A histidine, set in a loop between a proline and a serine, lay at the heart of the site on the target, a cupin type-2 domain-containing protein from Aurantimonadaceae. The binder was a nanobody, and residues are numbered sequentially along each chain, not by an antibody scheme.

Target sequence: MKATLADLKSRLPLPATAEWPEGRFHVEALAHGTMSLQLFAPRGEDRRAPHSQDVLYIVISGRSGFLHEGERTEAKVGDALFVSAGETHRFEDVSDDFATWVIFWGPEGGEAESPNPSVFAAIDA

Starting nanobody: QVQLVETGGGLVQPGGSLKLSCAASGSTIVFILMGWYRQAPGKQRELVATMTSGGGIKSEDSVKGRFTISRDNAKNTVYLQMNSLKPEDTAVYYCNAIRNRHFSEGYWGQGTQVTVSS

This is the structural model for those sequences.
């Protein structure tokens, strides 16, 4: 499976909806099992609700402020940003060319709080 | 059409307890994630606890052992039992419900005030 950035960018924005009256600035690139990869190129204010899965952002162009559970940091090209399911976050003050890959995966509510031990240790009880 | 209504907030002394309720009306769907968030004065809205339709629970470290989230899927209602309340728990508490996984509509309540002071 391959997705190209140029193809996905040419499709944005997708048609408006009631939730996204100025159009949708996100598009799914590919998916497998619980994992999906999307392109997100927010325009203006990011007011998305929290997500039910864990999410990883990989910034591919531009820059933005990033607010995550009350803490603000800077996001720029090459940065990776992890957000646990249910946590609040938003991009703010996005540059005109800001875009990020968005990877969702895993169970509803995110991975279990107790990480799996090593494969060797998981063979118990 | 979906509306979330929080109840159960109020003024309580340190060490006290409150139980918040959030009922969803306007739909009989079971939300894949419901949760409680809080916003203290001058701060951003932050996660307190969430619960999946299947019963999976996540809560922030500062409330573990003190707050318990639960759901009644038949009533489309999520609860937050708050024990051993501290002044730093003072905030407006909001309910959130998610029907779709990603880029969701999401539904928020209007909030209920919890004030912990002597």
């Amino acid at each position: 499976m391959k997705a190209t950035l140029a193809d996905l960018k040419s499709r944005l924005p997708l048609p408006a909806t009631a939730e996204w009256p100025e159009g949708r600035f996100h598009v799914e690139a590919l998916a497998h099992g619980t994992m999906s990869l999307q392109l997100f190129a927010p325009r203006g204010e990011d007011r998305r609700a929290p997500h039910s899965q864990d999410v990883l952002y990989i910034v591919i162009s531009g820059r933005s402020g990033f607010l995550h559970e009350g803490e603000r940091t800077e996001a720029k090209v090459g940065d990776a940003l992890f957000v646990s399911a249910g946590e609040t976050h938003r991009f703010e003050d996005v540059s005109d060319d800001f875009a990020t890959w968005v990877i969702f995966w895993g169970p509803e509510g995110g991975e279990a709080e107790s990480p799996n031990p090593s494969v060797f240790a998981a063979i118990d009880a | 059409q979906v509306q979330l209504v929080e109840t159960g907030g109020g003024l309580v002394q340190p060490g006290g307890s409150l139980k918040l309720s959030c009922a969803a009306s306007g739909s009989t769907i079971v939300f894949i994630l419901m949760g409680w968030y809080r916003q203290a004065p001058g701060k951003q809205r932050e996660l307190v606890a969430t619960m999946t339709s299947g019963g999976g629970i996540k809560s922030e470290d500062s409330v573990k052992g003190r707050f318990t989230i639960s759901r009644d899927n038949a009533k489309n209602t999520v609860y937050l039992q708050m024990n051993s309340l501290k002044p730093e728990d003072t905030a407006v508490y909001y309910c959130n419900a998610i029907r779709n996984r990603h880029f969701s509509e999401g539904y928020w309540g209007q909030g209920t005030q919890v004030t912990v002071s002597s």

That histidine was H51. Its loop met the nanobody's CDR1, CDR3 and framework, while CDR3 also reached target strands bearing H26, Q38, F40 and F104. Every structure and outcome described here came from computation, and none was measured. Each mutant was built from and compared with the incumbent, the best design up to that point.

The first mutant, F103->I in CDR3, was expected to bind about as well as the starting design. The phenylalanine had rested against target H26, Q38, F40, R48 and F104, whereas isoleucine found no lasting partner. Binder H102 moved a hydrogen bond from target Q38 to S36, and binder N96 and I98 gained packing on target P50 and S52. These adjustments may have offset the missing ring. The change was not kept.

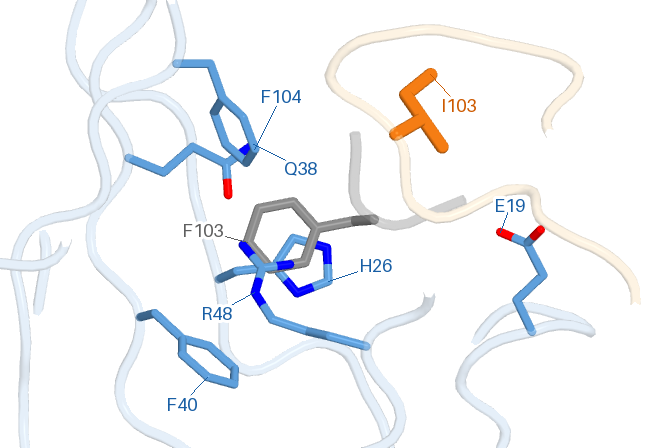
F103->I beside target H26, Q38, F40, R48 and F104, with the old side chain gray, the new one orange and target residues blue. Here and below, any dashes link polar atoms that lie close in one sampled model; the text follows the consensus of the predictions, so the two can differ.

T52->F + F103->L, in CDR2 and CDR3, was predicted to destabilize the complex severely. Threonine had packed against target E108 and phenylalanine against the aromatic patch on the strands, but the mutant could not be placed reliably on the target. With no new contacts to inspect, the loss could not be traced to either change.

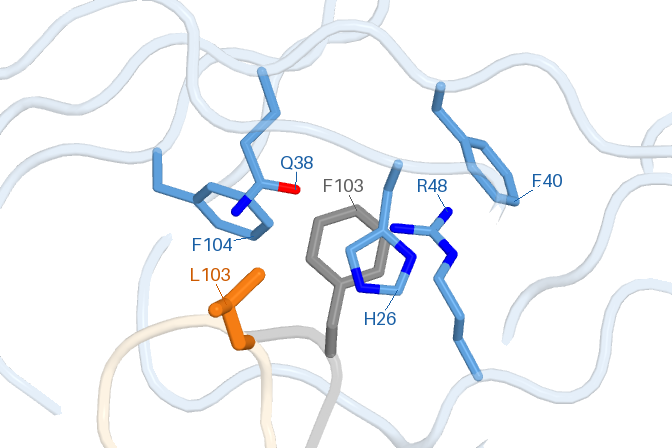
F103->L with target H26, Q38, F40, R48 and F104.

With L33->I + S59->T, the nanobody was expected to be a weaker binder. In CDR1, leucine had packed against target S52; isoleucine only grazed it, and the neighboring binder I32 lost its contact there too. Position 59 in CDR2 had no steady partner in either form. Branching close to the backbone may have fitted this loop poorly at position 33, although that change was not tested alone.

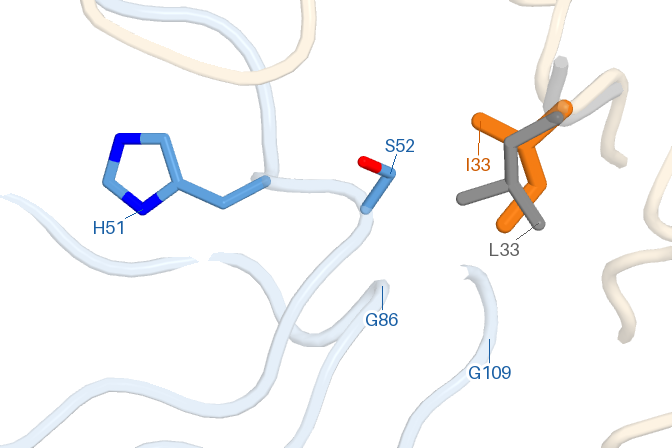
L33->I near target H51, S52, G86 and G109.

I32->V + H102->G was predicted to stabilize the complex, and this mutant became the incumbent. In CDR1, valine packed against target E108, where isoleucine had met S52. In CDR3, histidine had hydrogen-bonded to target Q38 and Q53 and leaned on F104, while glycine bonded to Q53 through its backbone. Binder I98 gained packing on target S52, and binder K58 lost its bond to target S84. Removing a side chain may have let CDR3 settle against the target loop, but the credit belonged to the pair.

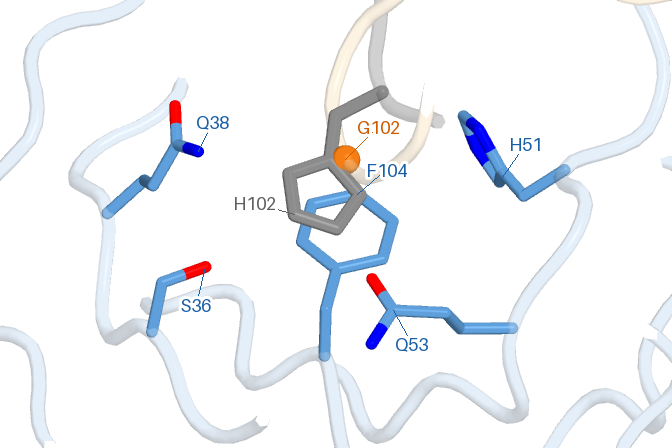
H102->G among target S36, Q38, H51, Q53 and F104.

A much weaker binder was expected from T50->G in CDR2. The threonine had only brushed target G86, yet the mutant had no dependable bound arrangement. So slight a contact did not explain the loss. Possibly the threonine supported the nanobody's own binding surface, which glycine would have left more flexible.

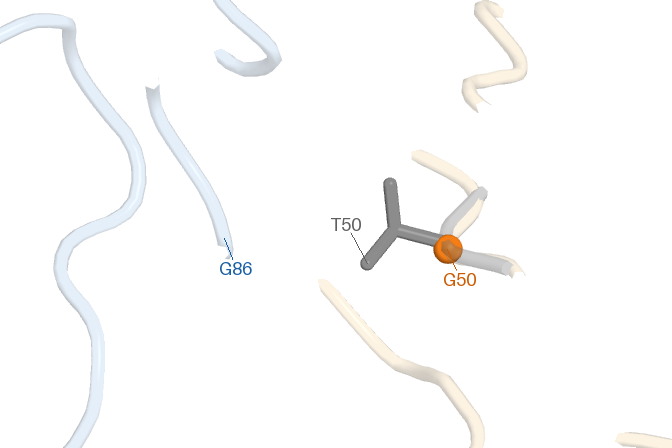
T50->G near target G86, with the mutant laid onto the earlier design's pose.

The CDR3 change I98->F was predicted to destabilize the complex greatly. Isoleucine had covered target P50, H51 and S52. Phenylalanine kept those partners and added G86, while binder L33 reached target G109, so no lost contact accounted for the result. The rigid ring may have been too bulky for a place that the smaller aliphatic side chain already filled.

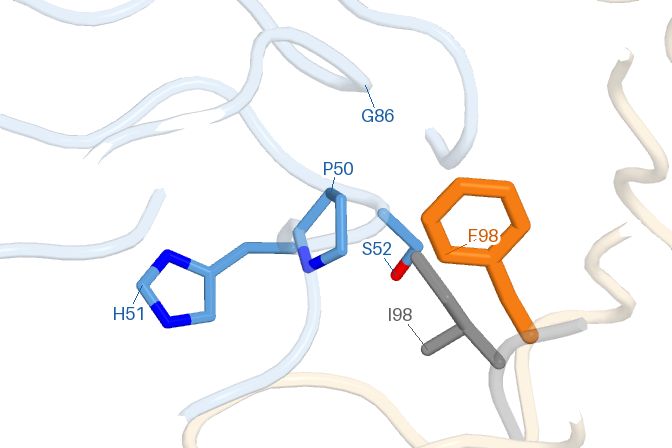
I98->F against target P50, H51, S52 and G86.

The mutant G56->R + R99->K was expected to be a stronger binder, and both changes were carried forward. Glycine in CDR2 had made no steady contact, but arginine hydrogen-bonded to the backbone of target E108 and G110. Position 99 in CDR3 had no regular partner before or after, and binder E105 drew near the like charge of target E19. Arginine's long reach and several donors suit exposed backbone carbonyls, making it the likelier, though unproven, source of the gain.

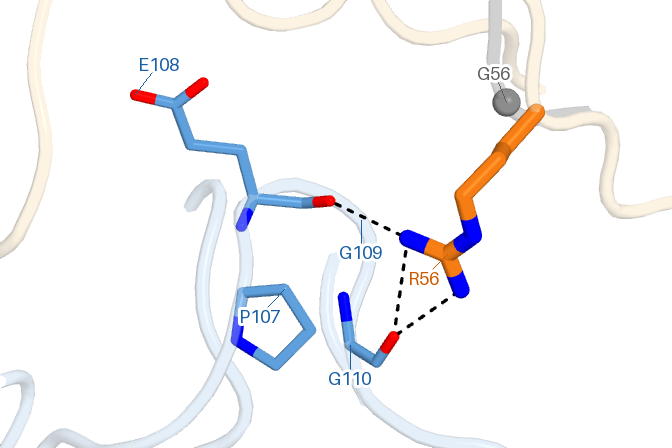
G56->R beside target P107, E108, G109 and G110.

Made on this new incumbent, F103->I was predicted to destabilize the complex. The ring's partners now included target H51 and V102. Isoleucine touched target W20, H26, Q38 and F104 but gave up F40, R48, H51 and V102, and binder E105 lost its backbone bond to target E19. The same change had been neutral in the starting design, which suggested that CDR3 relied more on the ring in the new background, perhaps because binder H102 was gone.

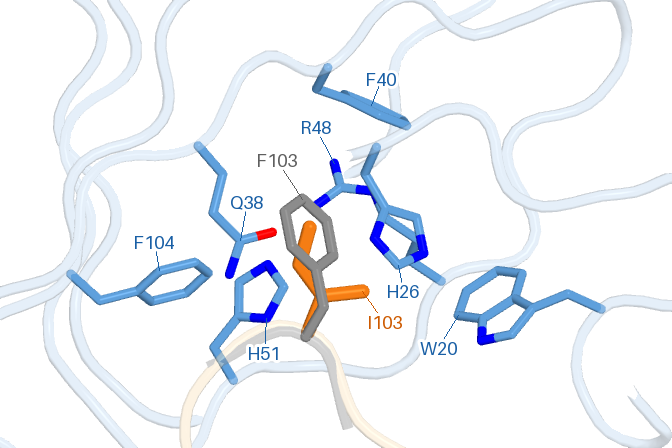
F103->I with target W20, H26, Q38, F40, R48, H51 and F104.

S104->K, also in CDR3, was expected to give a weaker binder. Serine had scarcely reached target E19, and lysine formed a salt bridge with it. However, binder N100 and G102 lost their backbone hydrogen bonds to target S52 and Q53. The new charge pair may have drawn CDR3 away from a better seat on the target loop.

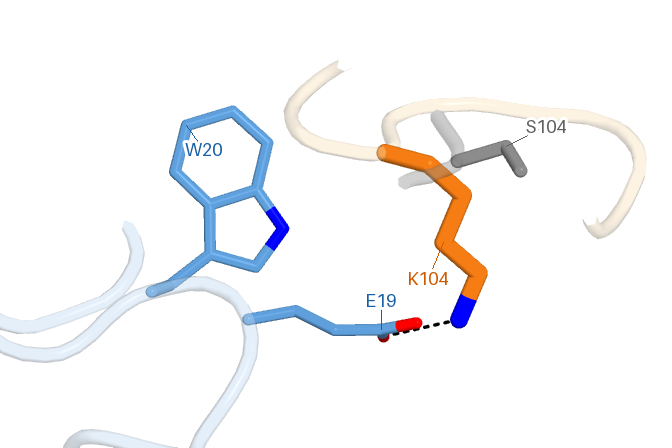
S104->K next to target E19 and W20.

A large destabilization was predicted for R56->Y + G102->M. Tyrosine lay against target G109 without arginine's hydrogen bonds to that loop. Methionine packed on target Q38 and F104 in place of glycine's backbone bonds to H51 and Q53, and binder F103 lost touch with target H51. Both positions had exchanged hydrogen bonds for packing, a plausible cause of the loss, though their shares could not be separated.

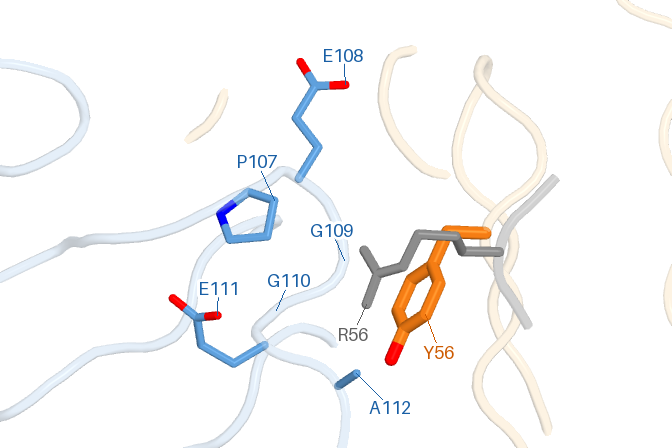
R56->Y along the target segment from P107 to A112.

L33->H + K58->H was expected to make a far weaker binder. Histidine at 33 still packed against target S52, while histidine at 58 in CDR2 lost lysine's faint contact with target G109. Binder T52 gained packing on target E108, but the hydrogen bonds from binder R56 to that residue and from binder N100 to target S52 disappeared. A polar ring may have been a poor substitute for leucine, although these modest shifts did not fully explain so large an effect.

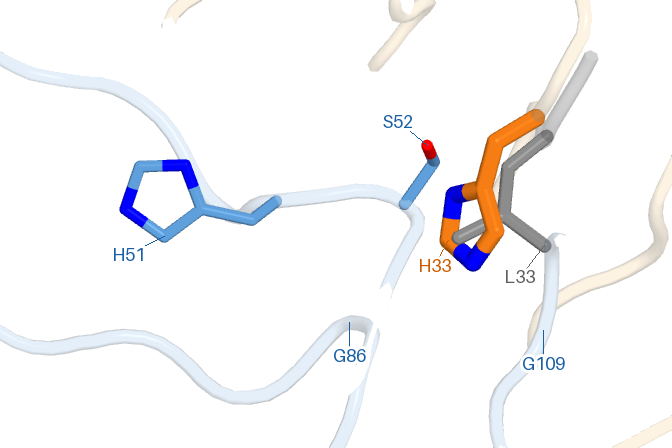
L33->H near target H51, S52, G86 and G109.

Together, R56->K + F103->H were predicted to destabilize the complex. Lysine kept the bond to the backbone of target G110 but not the one to E108. Histidine retained much of the packing on the strands and hydrogen-bonded to target Q38 and R48, yet no longer touched H51. Binder N100 also lost its bond to target S52, and binder E46 approached the like charge of target E69. Lysine's compact amino group, the cost of burying a polar ring, or both could have been responsible.

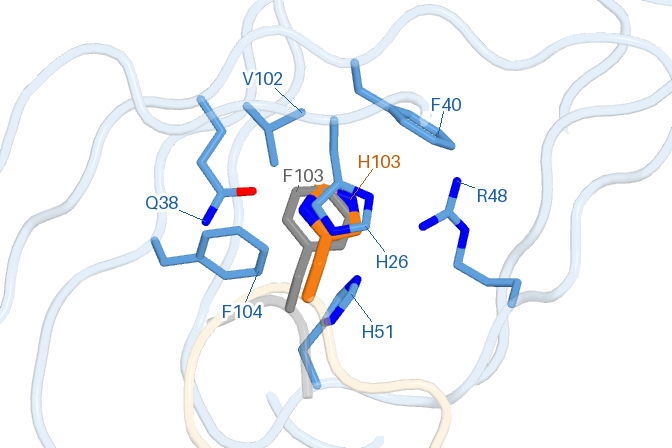
F103->H among target H26, Q38, F40, R48, H51, V102 and F104.

The CDR3 charge reversal E105->K left predicted stability about the same, and the incumbent stayed. Lysine preserved the backbone bond and packing with target E19, removed the repulsion there, and added packing on W20 and a salt bridge to E22. Against this, binder N100 lost its bond to target S52 and binder F103 its contact with target H51. Gains and losses may have cancelled, or charge may have mattered little here.

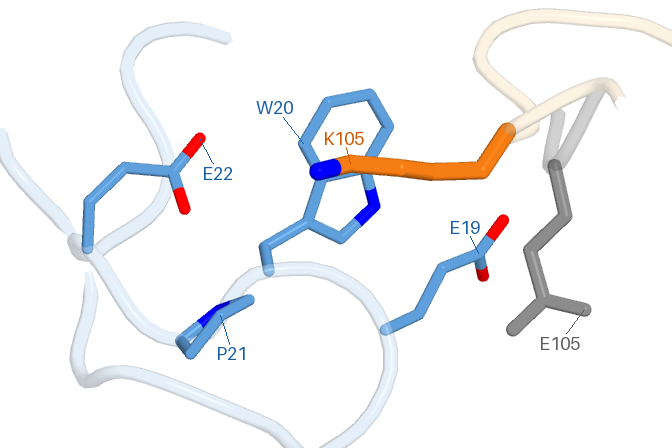
E105->K beside target E19, W20, P21 and E22.

K58->N + N100->S was expected to be neither a stronger nor a weaker binder, and it was set aside. Asparagine at 58 gave up a marginal contact with target G109. Serine at 100 in CDR3 only skimmed target S52, where there had been a backbone hydrogen bond. Neither original side chain seemed essential, and losing that bond was evidently not always costly.

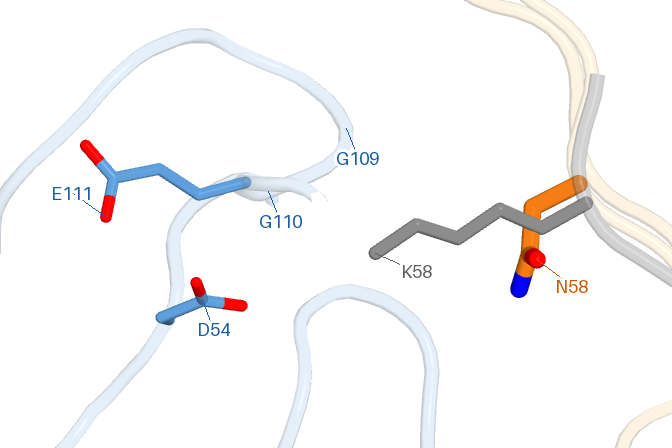
K58->N near target D54, G109, G110 and E111.

For K58->R + F103->M, predicted binding was essentially unchanged, so neither change was adopted. Arginine traded the faint contact with target G109 for a salt bridge to E87 and a hydrogen bond to the backbone of A85. Methionine kept target H26, F40, V102 and F104 and added W20, while losing Q38, R48 and H51. Its flexible nonpolar chain may have stood in for the ring, or the arginine may have masked a loss.

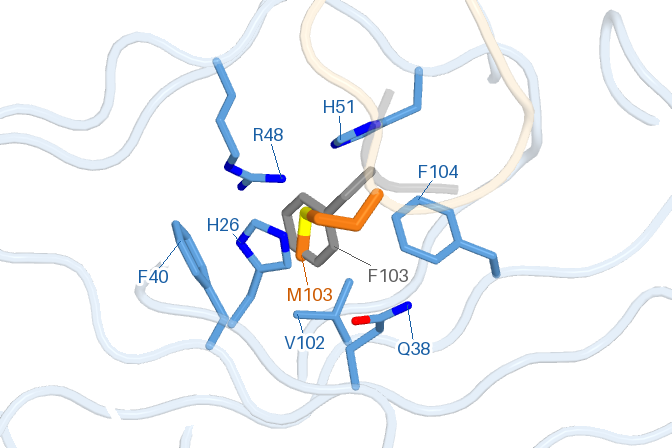
F103->M with target H26, Q38, F40, R48, H51, V102 and F104.

N100->G was predicted to stabilize the complex and was kept. Glycine made the same backbone hydrogen bond to target S52 as asparagine, so the contacts did not explain the gain. Glycine permits backbone angles that are awkward for other residues and may have eased strain in CDR3. That would fit the lack of benefit from serine, although serine was tried only in a pair.

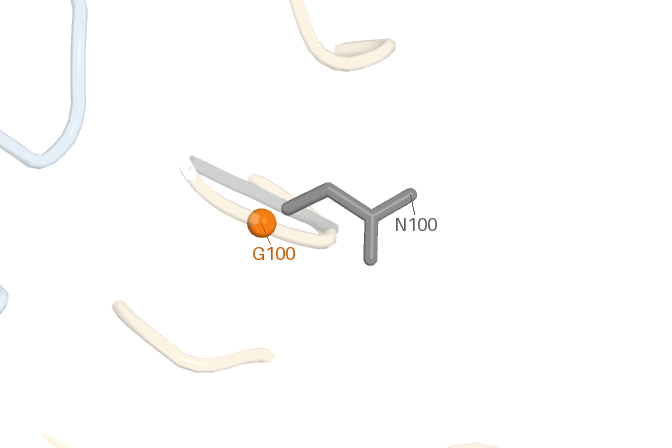
N100->G, with no target residue close enough to be drawn.

This last mutant was the best design overall. It carried I32->V + G56->R + R99->K + N100->G + H102->G and was expected to be a much stronger binder than the starting nanobody, with a confidently predicted interface.

Final nanobody: QVQLVETGGGLVQPGGSLKLSCAASGSTIVFVLMGWYRQAPGKQRELVATMTSGGRIKSEDSVKGRFTISRDNAKNTVYLQMNSLKPEDTAVYYCNAIKGRGFSEGYWGQGTQVTVSS

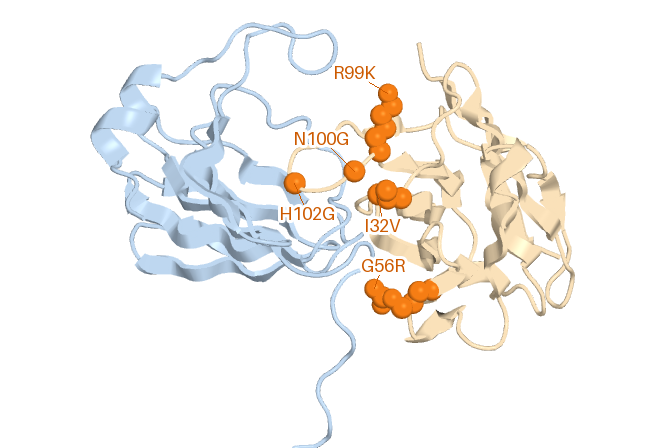
The whole final complex, with the target pale blue, the binder pale orange and side chains that differ from the start as orange spheres.

Against this target, the predictions favored a CDR3 that laid its backbone along target H51, S52 and Q53, with glycines at binder positions 100 and 102 and isoleucine at 98. They favored a large nonpolar side chain at 103 for the aromatic patch on the strands: phenylalanine, or possibly methionine. The best design also had arginine at 56 to bond with the backbone of target E108 to G110, valine at 32 against target E108, and leucine at 33 against target S52, though the evidence for these and for position 102 came from paired changes. Binder R101 formed a salt bridge with target E108, and framework Y37, Q44 to L47 and W108 extended the interface, but none of these was varied.

The predictions disfavored an aromatic ring at binder position 98, glycine at 50, lysine at 104 and, in the improved background, isoleucine at 103. New salt bridges from positions 58, 104 and 105 came with no net predicted gain, so the computed preference was for close fit and backbone hydrogen bonds over additional charge pairs.